Designing a helical minibinder against the tellurite resistance protein TerB

A protein surface that mixes aromatic rings with charged groups poses a problem for a binder, which must cover the nonpolar atoms without stranding a charge away from water. The site considered here, on TerB from Bacteroidales, was such a surface. A tyrosine, a phenylalanine and an isoleucine lay among acidic and basic side chains, on helices and an adjoining loop. All structures and binding outcomes described below came from a structure prediction model, not from experiment.

Target sequence: MIKQDFLLVQIEELAKKLAKLLKKKETPGSNTDTLADDCYKDIHLSLQEVQNATAEELTEKVPDWELLELLVKLMLADDRINTDRQQIEKAQQLLYFVQERDRTYSFDRIALAESIRSLLTE

Starting binder sequence: SKEYRRLVARILRLMPEIYELLSDSQKPHFLRVVAAAAAQAIRYGMTLKDARETIAKLEEILRKVRKANANQ

The two are predicted to dock like this:
């Protein structure tokens, strides 16, 4: 009970920070690097760890699929990551893992998967 | 259930409404999303919660498309 409650709070707080980051990105010329760094810190990662780790290593570091899905969204929102094809491919690999762990309907995840696919084919 | 059928009917009305307002370049992407959503709904089932979340996302897309078109 308490362990699950802490995980749910962690997921909710990270989702709120990510929503704030995405809203801030709508402003031309805004810099979201600090907010993204705060998000990685919430899941005990740094930008360097995210960039340097393999998809497999990241799934070991972030075993909860809900947090991992948020990490994928964060990577795609972070311009320091989303401009590198290899990092986008890693995000796609992470999202396949999420779908395998949460074998349910999710419109949001479907839209995310299609956005990644489009980035990789353009 | 009756509520479930109502939510599905809402989804099925929103999708073509969005499609018709999208630019020709955006339409193929949206169709792929729609096709994938149908496939997942068949494979995994869609709960009342899933349907409500899908509607919320489609309504957000519709608002954004209408706003973009109004600004042209």

The 72-residue binder met the target with its second and third helices and the loop between them. Binder residues Val33, Ala37, Thr54, Lys57 and Leu58 surrounded the target's Phe107, while Gln40, Ala41, Met46, Asp50 and Thr54 contacted the target's Tyr105. Salt bridges joined the binder's Arg32 and Lys57 to the target's Glu114 and Asp108, respectively. Every mutation was made in the binder, and each trial was built on and compared with the best design so far.

In the first trial, Gln40Met and Tyr44Asn, both in helix 2, appeared highly detrimental to predicted binding. The model could no longer place the binder with confidence. Gln40 had hydrogen-bonded to the target's Gln99 and Ser106 backbone and lain against Tyr105 and Ile110, while Tyr44 had covered the target's Arg103 and Thr104. Methionine lacks the amide for those bonds, and asparagine has far less surface than tyrosine, so either change could have been responsible. Both were discarded.

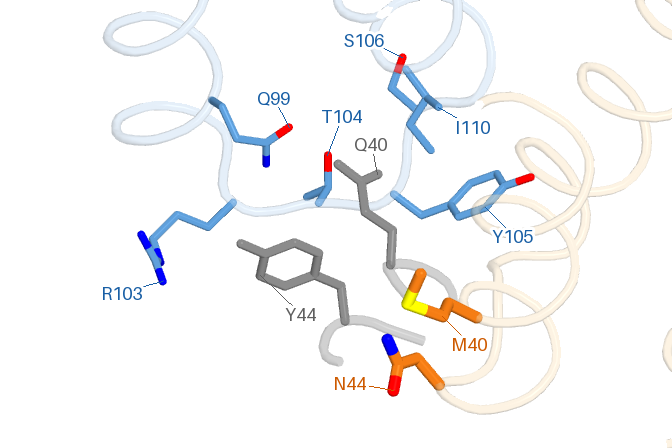
Gln40Met and Tyr44Asn, laid onto the earlier pose near target residues Gln99, Arg103, Tyr105 and Ile110, with old side chains gray, new ones orange and target residues blue. Dashes in these pictures mark polar contacts in a single prediction; some don't hold up in repeat predictions, and the text doesn't count them.

The second trial combined Met15Phe in helix 1 with Gln40Ala, and predicted recognition of the target was better. Position 15 made no lasting target contact in either form. Ala40 gave up the glutamine's hydrogen bonds and rested only against the target's Tyr105, while the binder's Val33 gained contact with the target's Ala111, and its Tyr44 with Tyr105. The binder's Arg32 lost its packing on the target's Glu114 but kept the salt bridge. A smaller residue may have let helix 2 settle differently, although an effect of Phe15 on the fold could not be excluded. Both mutations were carried forward.

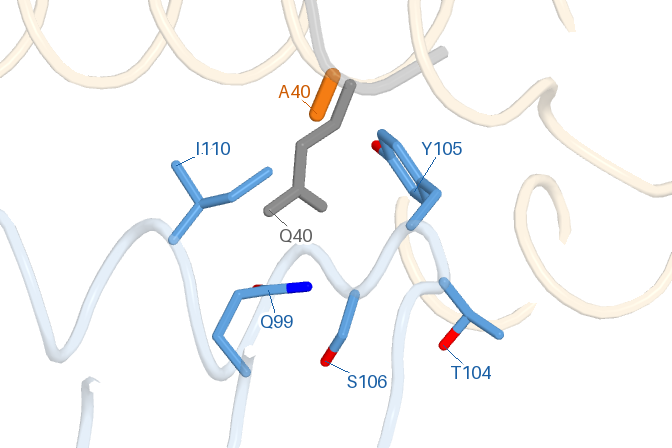
Gln40Ala beside target residues Gln99, Tyr105, Ser106 and Ile110.

With Arg5Glu and Asp50Gln in the third trial, predicted binding held steady. Position 5, in helix 1, had no persistent contact with the target. In helix 3, Gln50 still lay against the target's Tyr105 and added a hydrogen bond to its backbone, while the binder's Ala40 lost contact with that tyrosine. The new bond brought no evident net gain, and the pair was not kept.

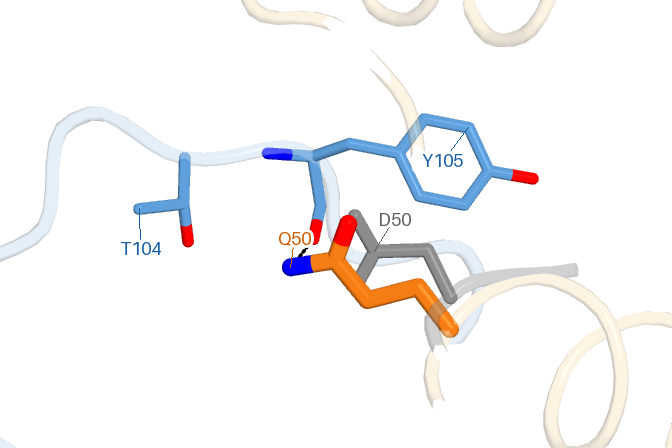
Asp50Gln beside target residues Thr104 and Tyr105.

The fourth trial made the single mutation Asp50Val, which in terms of predicted binding was a large step backward from the best design so far. Aspartate had rested against the target's Tyr105, but valine left no reliable model of the complex. Lost charge was an unlikely cause, since neutral glutamine had been tolerated. Valine branches at its first side-chain carbon, and may have crowded the tyrosine or disturbed the start of helix 3. It was rejected.

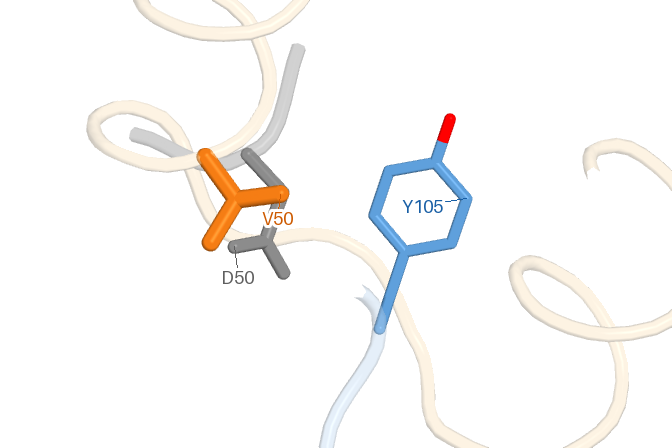
Asp50Val beside the target's Tyr105.

After Arg32Glu, Val33Ala and Lys57Leu in the fifth trial, the predicted affinity was much lower, with no dependable binding arrangement. In helix 2, Arg32 had paired with the target's Glu114 and hydrogen-bonded to Ser118, and Val33 had contacted Phe107, Ala111 and Glu114. In helix 3, Lys57 had lain along the target's Phe107 and paired with Asp108. The mutations thus removed the positive partners of both acids, set a negative charge near one, and trimmed a nonpolar contact. Their separate effects were unknown, and none was retained.

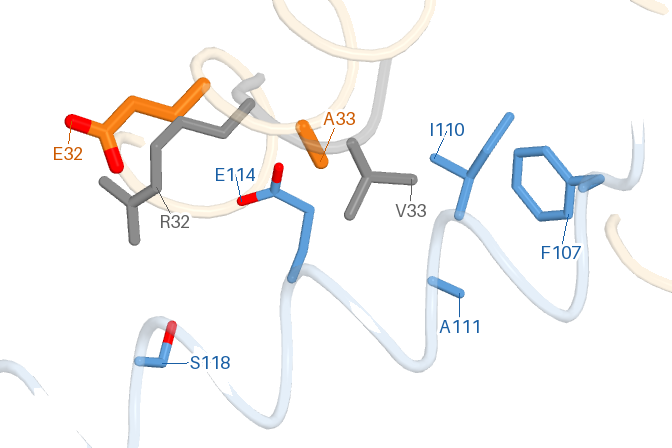
Val33Ala and Arg32Glu, laid onto the earlier pose near target residues Phe107, Ala111, Glu114 and Ser118.

The sixth trial introduced Ala36Asn and Ala37Asp in helix 2, which according to the model greatly decreased binding and left the binder's position uncertain. Ala36 had only grazed the target's Ile110 and Glu114, whereas Ala37 had sat directly against Phe107. Pressing a carboxylate against a phenyl ring removes water from the charge without supplying a partner, which made Asp37 a plausible cause. Both new residues also favor helices less than alanine does. The alanines stayed.

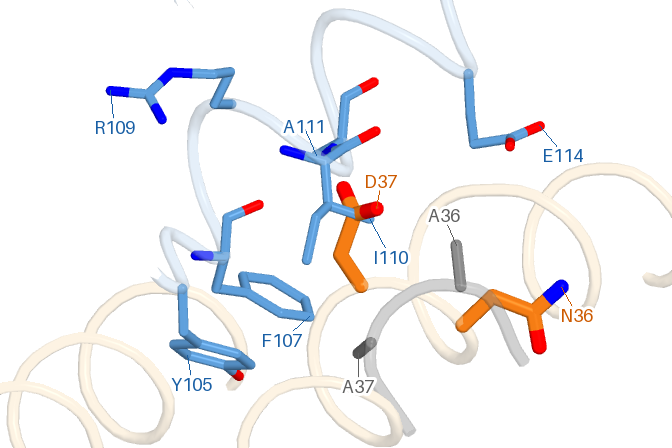
Ala36Asn and Ala37Asp, laid onto the earlier pose near target residues Phe107, Ile110 and Glu114.

In the seventh trial, Asp50Gln alone appeared inconsequential for predicted binding. The glutamine again kept the aspartate's contact with the target's Tyr105 and added a hydrogen bond to the backbone. Such a bond replaces bonds to water, which may explain why it yielded so little. The best design so far was unchanged.

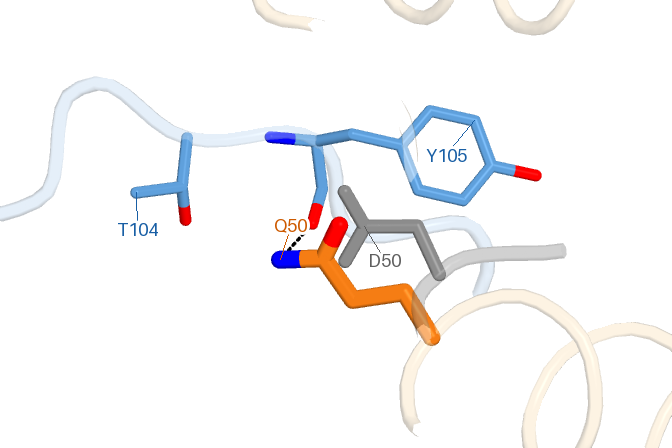
Asp50Gln with target residues Thr104 and Tyr105.

The eighth trial tested Ala40Arg, and in this variant predicted recognition of the target was far poorer. Alanine had rested against the target's Tyr105, but with arginine the model found no convincing complex. Glutamine had fitted here originally, so the position could hold more than a methyl group. Arginine, however, is longer still, and its positive charge may have been unwelcome near the target's Arg103. Ala40 was retained.

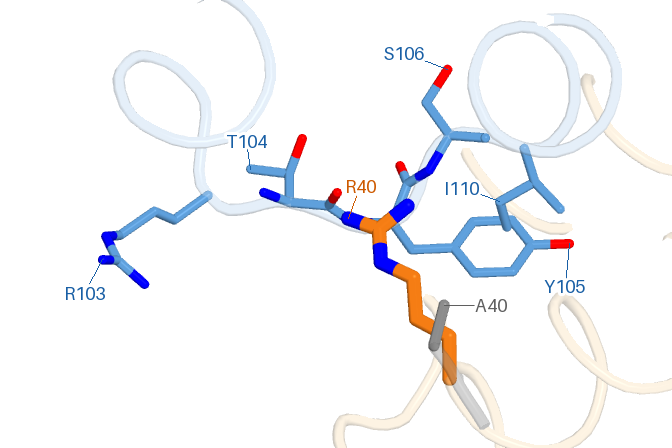
Ala40Arg, laid onto the earlier pose near target residues Arg103, Tyr105 and Ile110.

With Val33Ile, Asp50Gln and Arg66Lys in the ninth trial, predicted binding improved. Ile33 met the same target residues as valine, namely Phe107, Ala111 and Glu114, with one more carbon to fill the space. Nearby, the binder's His29 gained a hydrogen bond to the target's Glu114, and its Arg32 came to lie against Glu114 and Arg117, although its Tyr44 lost contact with Tyr105. Gln50 made its backbone bond, and position 66 in helix 3 had no stable target contact. Because Asp50Gln alone had been neutral, isoleucine was the likeliest contributor, but it was not tested separately. All three mutations were carried forward.

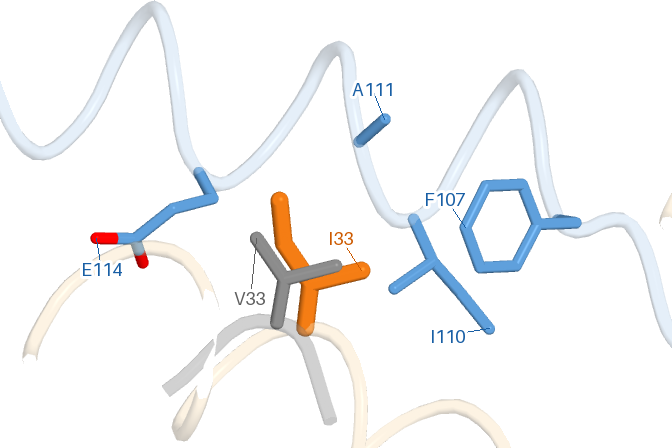
Val33Ile among target residues Phe107, Ile110, Ala111 and Glu114.

The tenth trial combined Ile33Val, Ala40Gln and Gln50Asp, which in terms of predicted binding were a step backward. These mutations restored the starting residues. Val33 lacked contact with the target's Ala111, and Asp50 lacked the bond to the Tyr105 backbone. Gln40 recovered its packing against the target's Tyr105 and Ile110 and its bond to the Ser106 backbone. The binder's His29 switched its hydrogen bond from the target's Glu114 to Ser118, and the binder's Arg32 left Arg117 and also bonded to Ser118. The result supported Ile33, Ala40 and Gln50 as a set, and they remained.

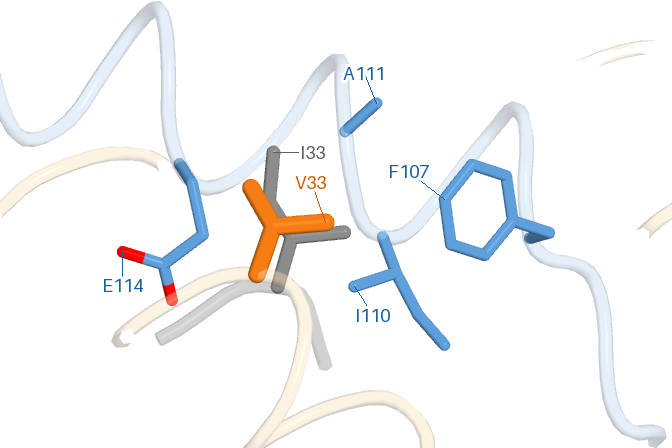
Ile33Val among target residues Phe107, Ile110, Ala111 and Glu114.

After Ala37Glu and Tyr44Phe in the eleventh trial, the predicted affinity was far lower, and the binder had no well-defined placement. Phenylalanine preserved the ring that had covered the target's Arg103 and Thor104-side of the loop, removing only a hydroxyl. Glutamate was the more drastic change, again putting an acid where alanine had met the target's Phe107. Suspicion therefore fell on position 37, though neither acidic substitution had been made alone. The variant was dropped.

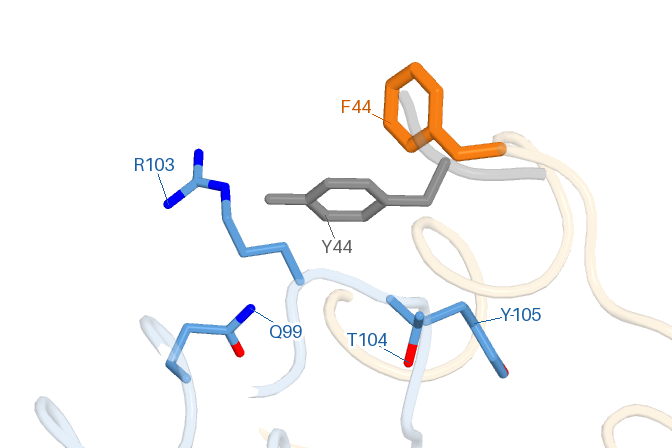
Tyr44Phe, laid onto the earlier pose near target residues Arg103, Thr104 and Tyr105.

The twelfth trial paired Ala36Pro with Arg43Lys, which according to the model sharply decreased binding and gave no trustworthy complex. Arg43 had stood near the target's like-charged Arg103, and lysine kept that charge. Ala36 had only brushed the target's Ile110, but it lay in the middle of helix 2. Proline cannot donate the backbone hydrogen bond a helix needs, so it probably distorted this part of the binding surface. Neither mutation was kept.

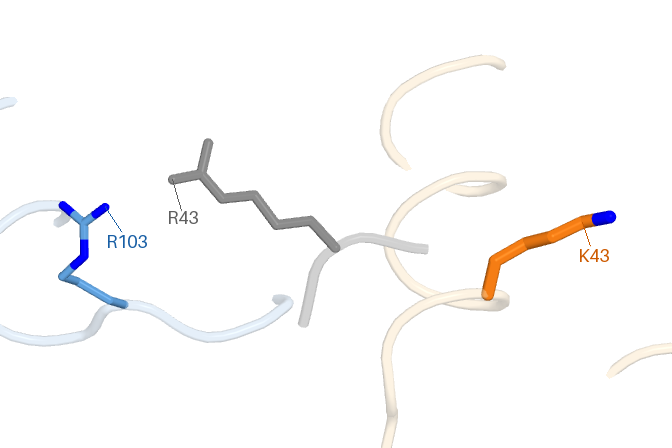
Arg43Lys, laid onto the earlier pose near the target's Arg103.

In the thirteenth trial, Lys64Leu in helix 3 appeared beneficial to predicted binding. Lysine had scarcely reached the target's Glu26, whereas leucine packed against it, and the binder's Tyr44 regained contact with the target's Tyr105. Glutamate has nonpolar carbons below its charged tip, and leucine may have covered these while also favoring the helix. The gain came despite new like-charge approaches, of the binder's Glu60 to the target's Glu26 and of its Arg63 to the target's Lys23. Leu64 was carried forward.

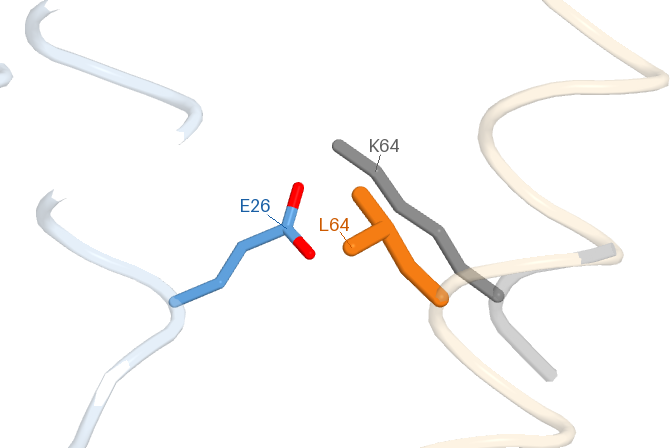
Lys64Leu beside the target's Glu26.

The fourteenth trial made Ala36Met and Leu58Met, and in this variant predicted recognition of the target was intact but no better. Met36 turned a glancing contact with the target's Ile110 into a fuller one, and Met58, in helix 3, took over leucine's contact with Phe107. Meanwhile the binder's His29 and Tyr44 lost their packing on the target's Ser118 and Tyr105, respectively. Gains and losses may have cancelled, and the methionines were not adopted.

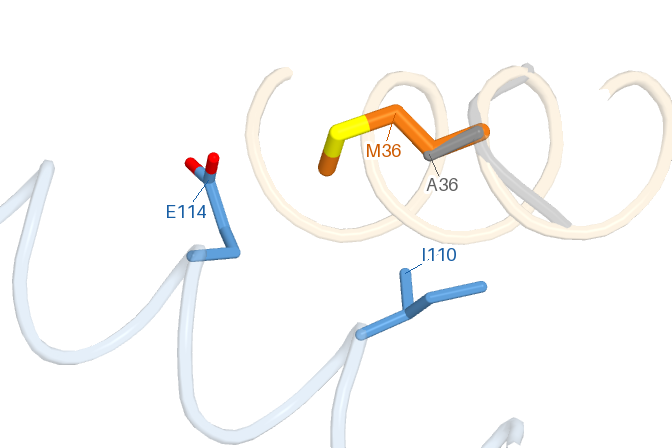
Ala36Met beside target residues Ile110 and Glu114.

With Ala40Asn and Gln50Met in the fifteenth trial, predicted binding weakened. Alanine had lightly touched the target's Tyr105 and Ile110, and asparagine packed only against Ile110. Met50 stayed against the target's Tyr105 but could not hydrogen-bond to its backbone. Since the earlier gain of that bond had made little difference, the polar asparagine on a nonpolar neighbor may have mattered more, although the two changes were not separated. Both were discarded.

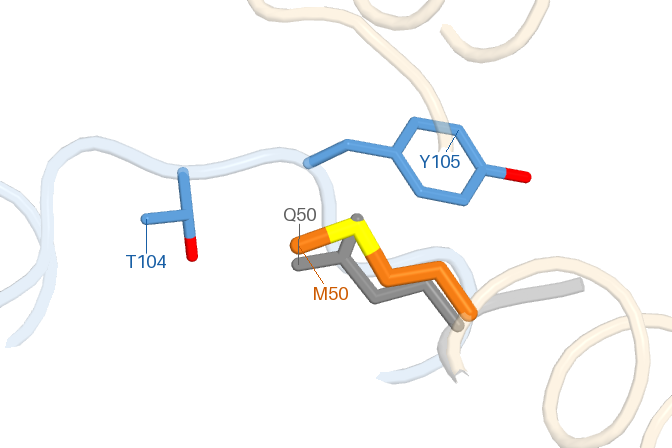
Gln50Met beside target residues Thr104 and Tyr105.

The sixteenth trial made Ile33Lys, which in terms of predicted binding was a major step backward. Isoleucine had filled the space among the target's Phe107, Ala111 and Glu114, and lysine yielded no confidently modelled complex. Although Glu114 offered an opposite charge, the position evidently preferred a compact hydrocarbon, probably because it was sheltered from water. Ile33 stayed.

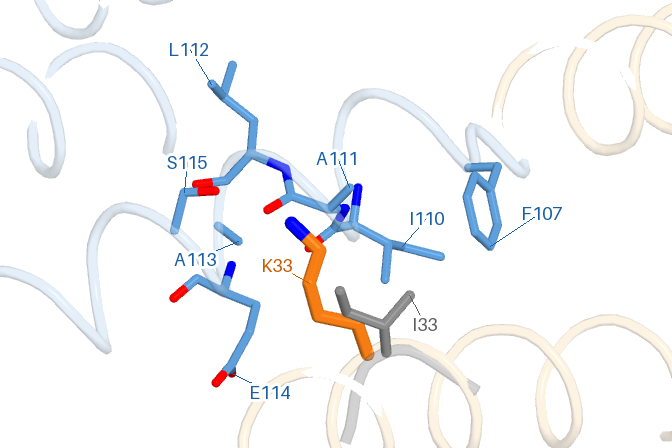
Ile33Lys, laid onto the earlier pose near target residues Phe107, Ile110, Ala111 and Glu114.

After Arg32Leu, Ala40Ser and Met46Thr in the seventeenth trial, the predicted affinity was much lower, and the binding geometry became uncertain. Arg32 had lain against the target's Glu114 and Arg117, and leucine could not keep the salt bridge to the former. Serine added a hydroxyl near the target's Tyr105 and Ile110, while threonine shortened the loop residue that had covered Tyr105. Any of these could have contributed, and all were rejected.

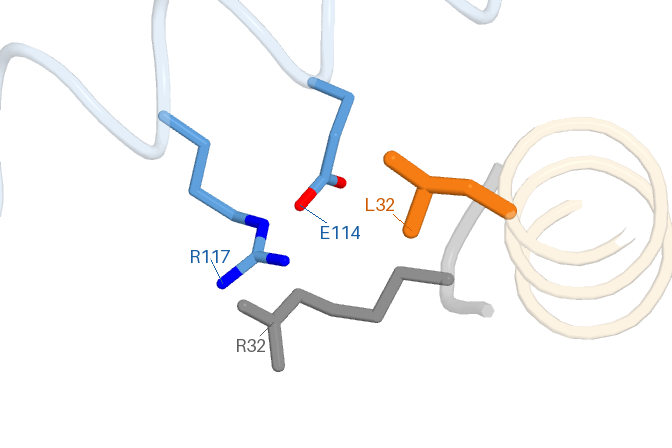
Arg32Leu beside target residues Glu114 and Arg117.

The eighteenth trial introduced Ala41Ser in helix 2, which according to the model left binding essentially unaffected. Serine rested against the target's Tyr105 as alanine had. There was apparently room for a hydroxyl but no benefit from it, and alanine was kept.

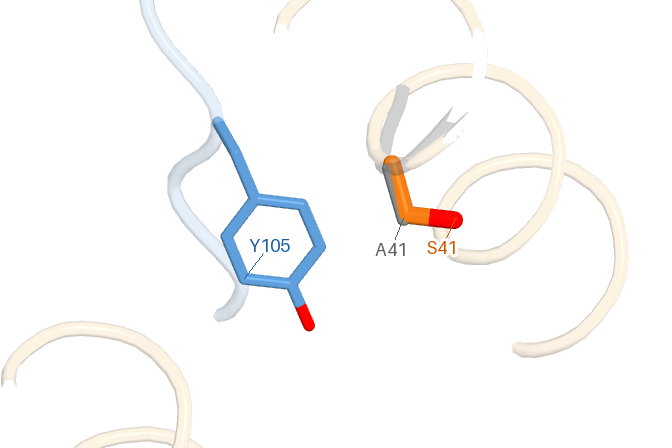
Ala41Ser beside the target's Tyr105.

The best design overall was therefore that of the thirteenth trial, carrying Met15Phe, Val33Ile, Gln40Ala, Asp50Gln, Lys64Leu and Arg66Lys. Its predicted binding was far better than that of the starting design, and its interface was modelled with confidence.

Final binder sequence: SKEYRRLVARILRLFPEIYELLSDSQKPHFLRIVAAAAAAAIRYGMTLKQARETIAKLEEILRLVKKANANQ

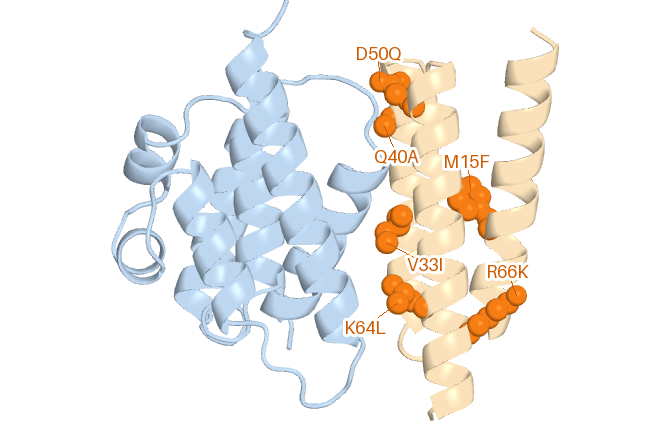
The final complex, with the target pale blue, the binder pale orange and the side chains that differ from the start as orange spheres.

The predictions favored a binder that enclosed the target's Phe107 and Tyr105 with closely fitting, mostly uncharged side chains. Around Phe107, this meant isoleucine at binder position 33, alanine at 37, and leucine or methionine at 58. Around Tyr105, it meant alanine at 40, alanine or serine at 41, Tyr44, Met46, the hydrogen-bonding Thr54, and glutamine or aspartate at 50. At the rim, the favored design set positive charges opposite the target's acids, with Arg32 at Glu114, Lys57 at Asp108, and Arg63 and Lys67 at Glu26, where Leu64 added nonpolar packing. The clearest changes to avoid were lysine at 33, arginine at 40 and valine at 50, each of which was sharply disfavored alone. Acids at 37, proline at 36 and loss of the positive charges at 32 and 57 were also disfavored, though only in combination with other mutations.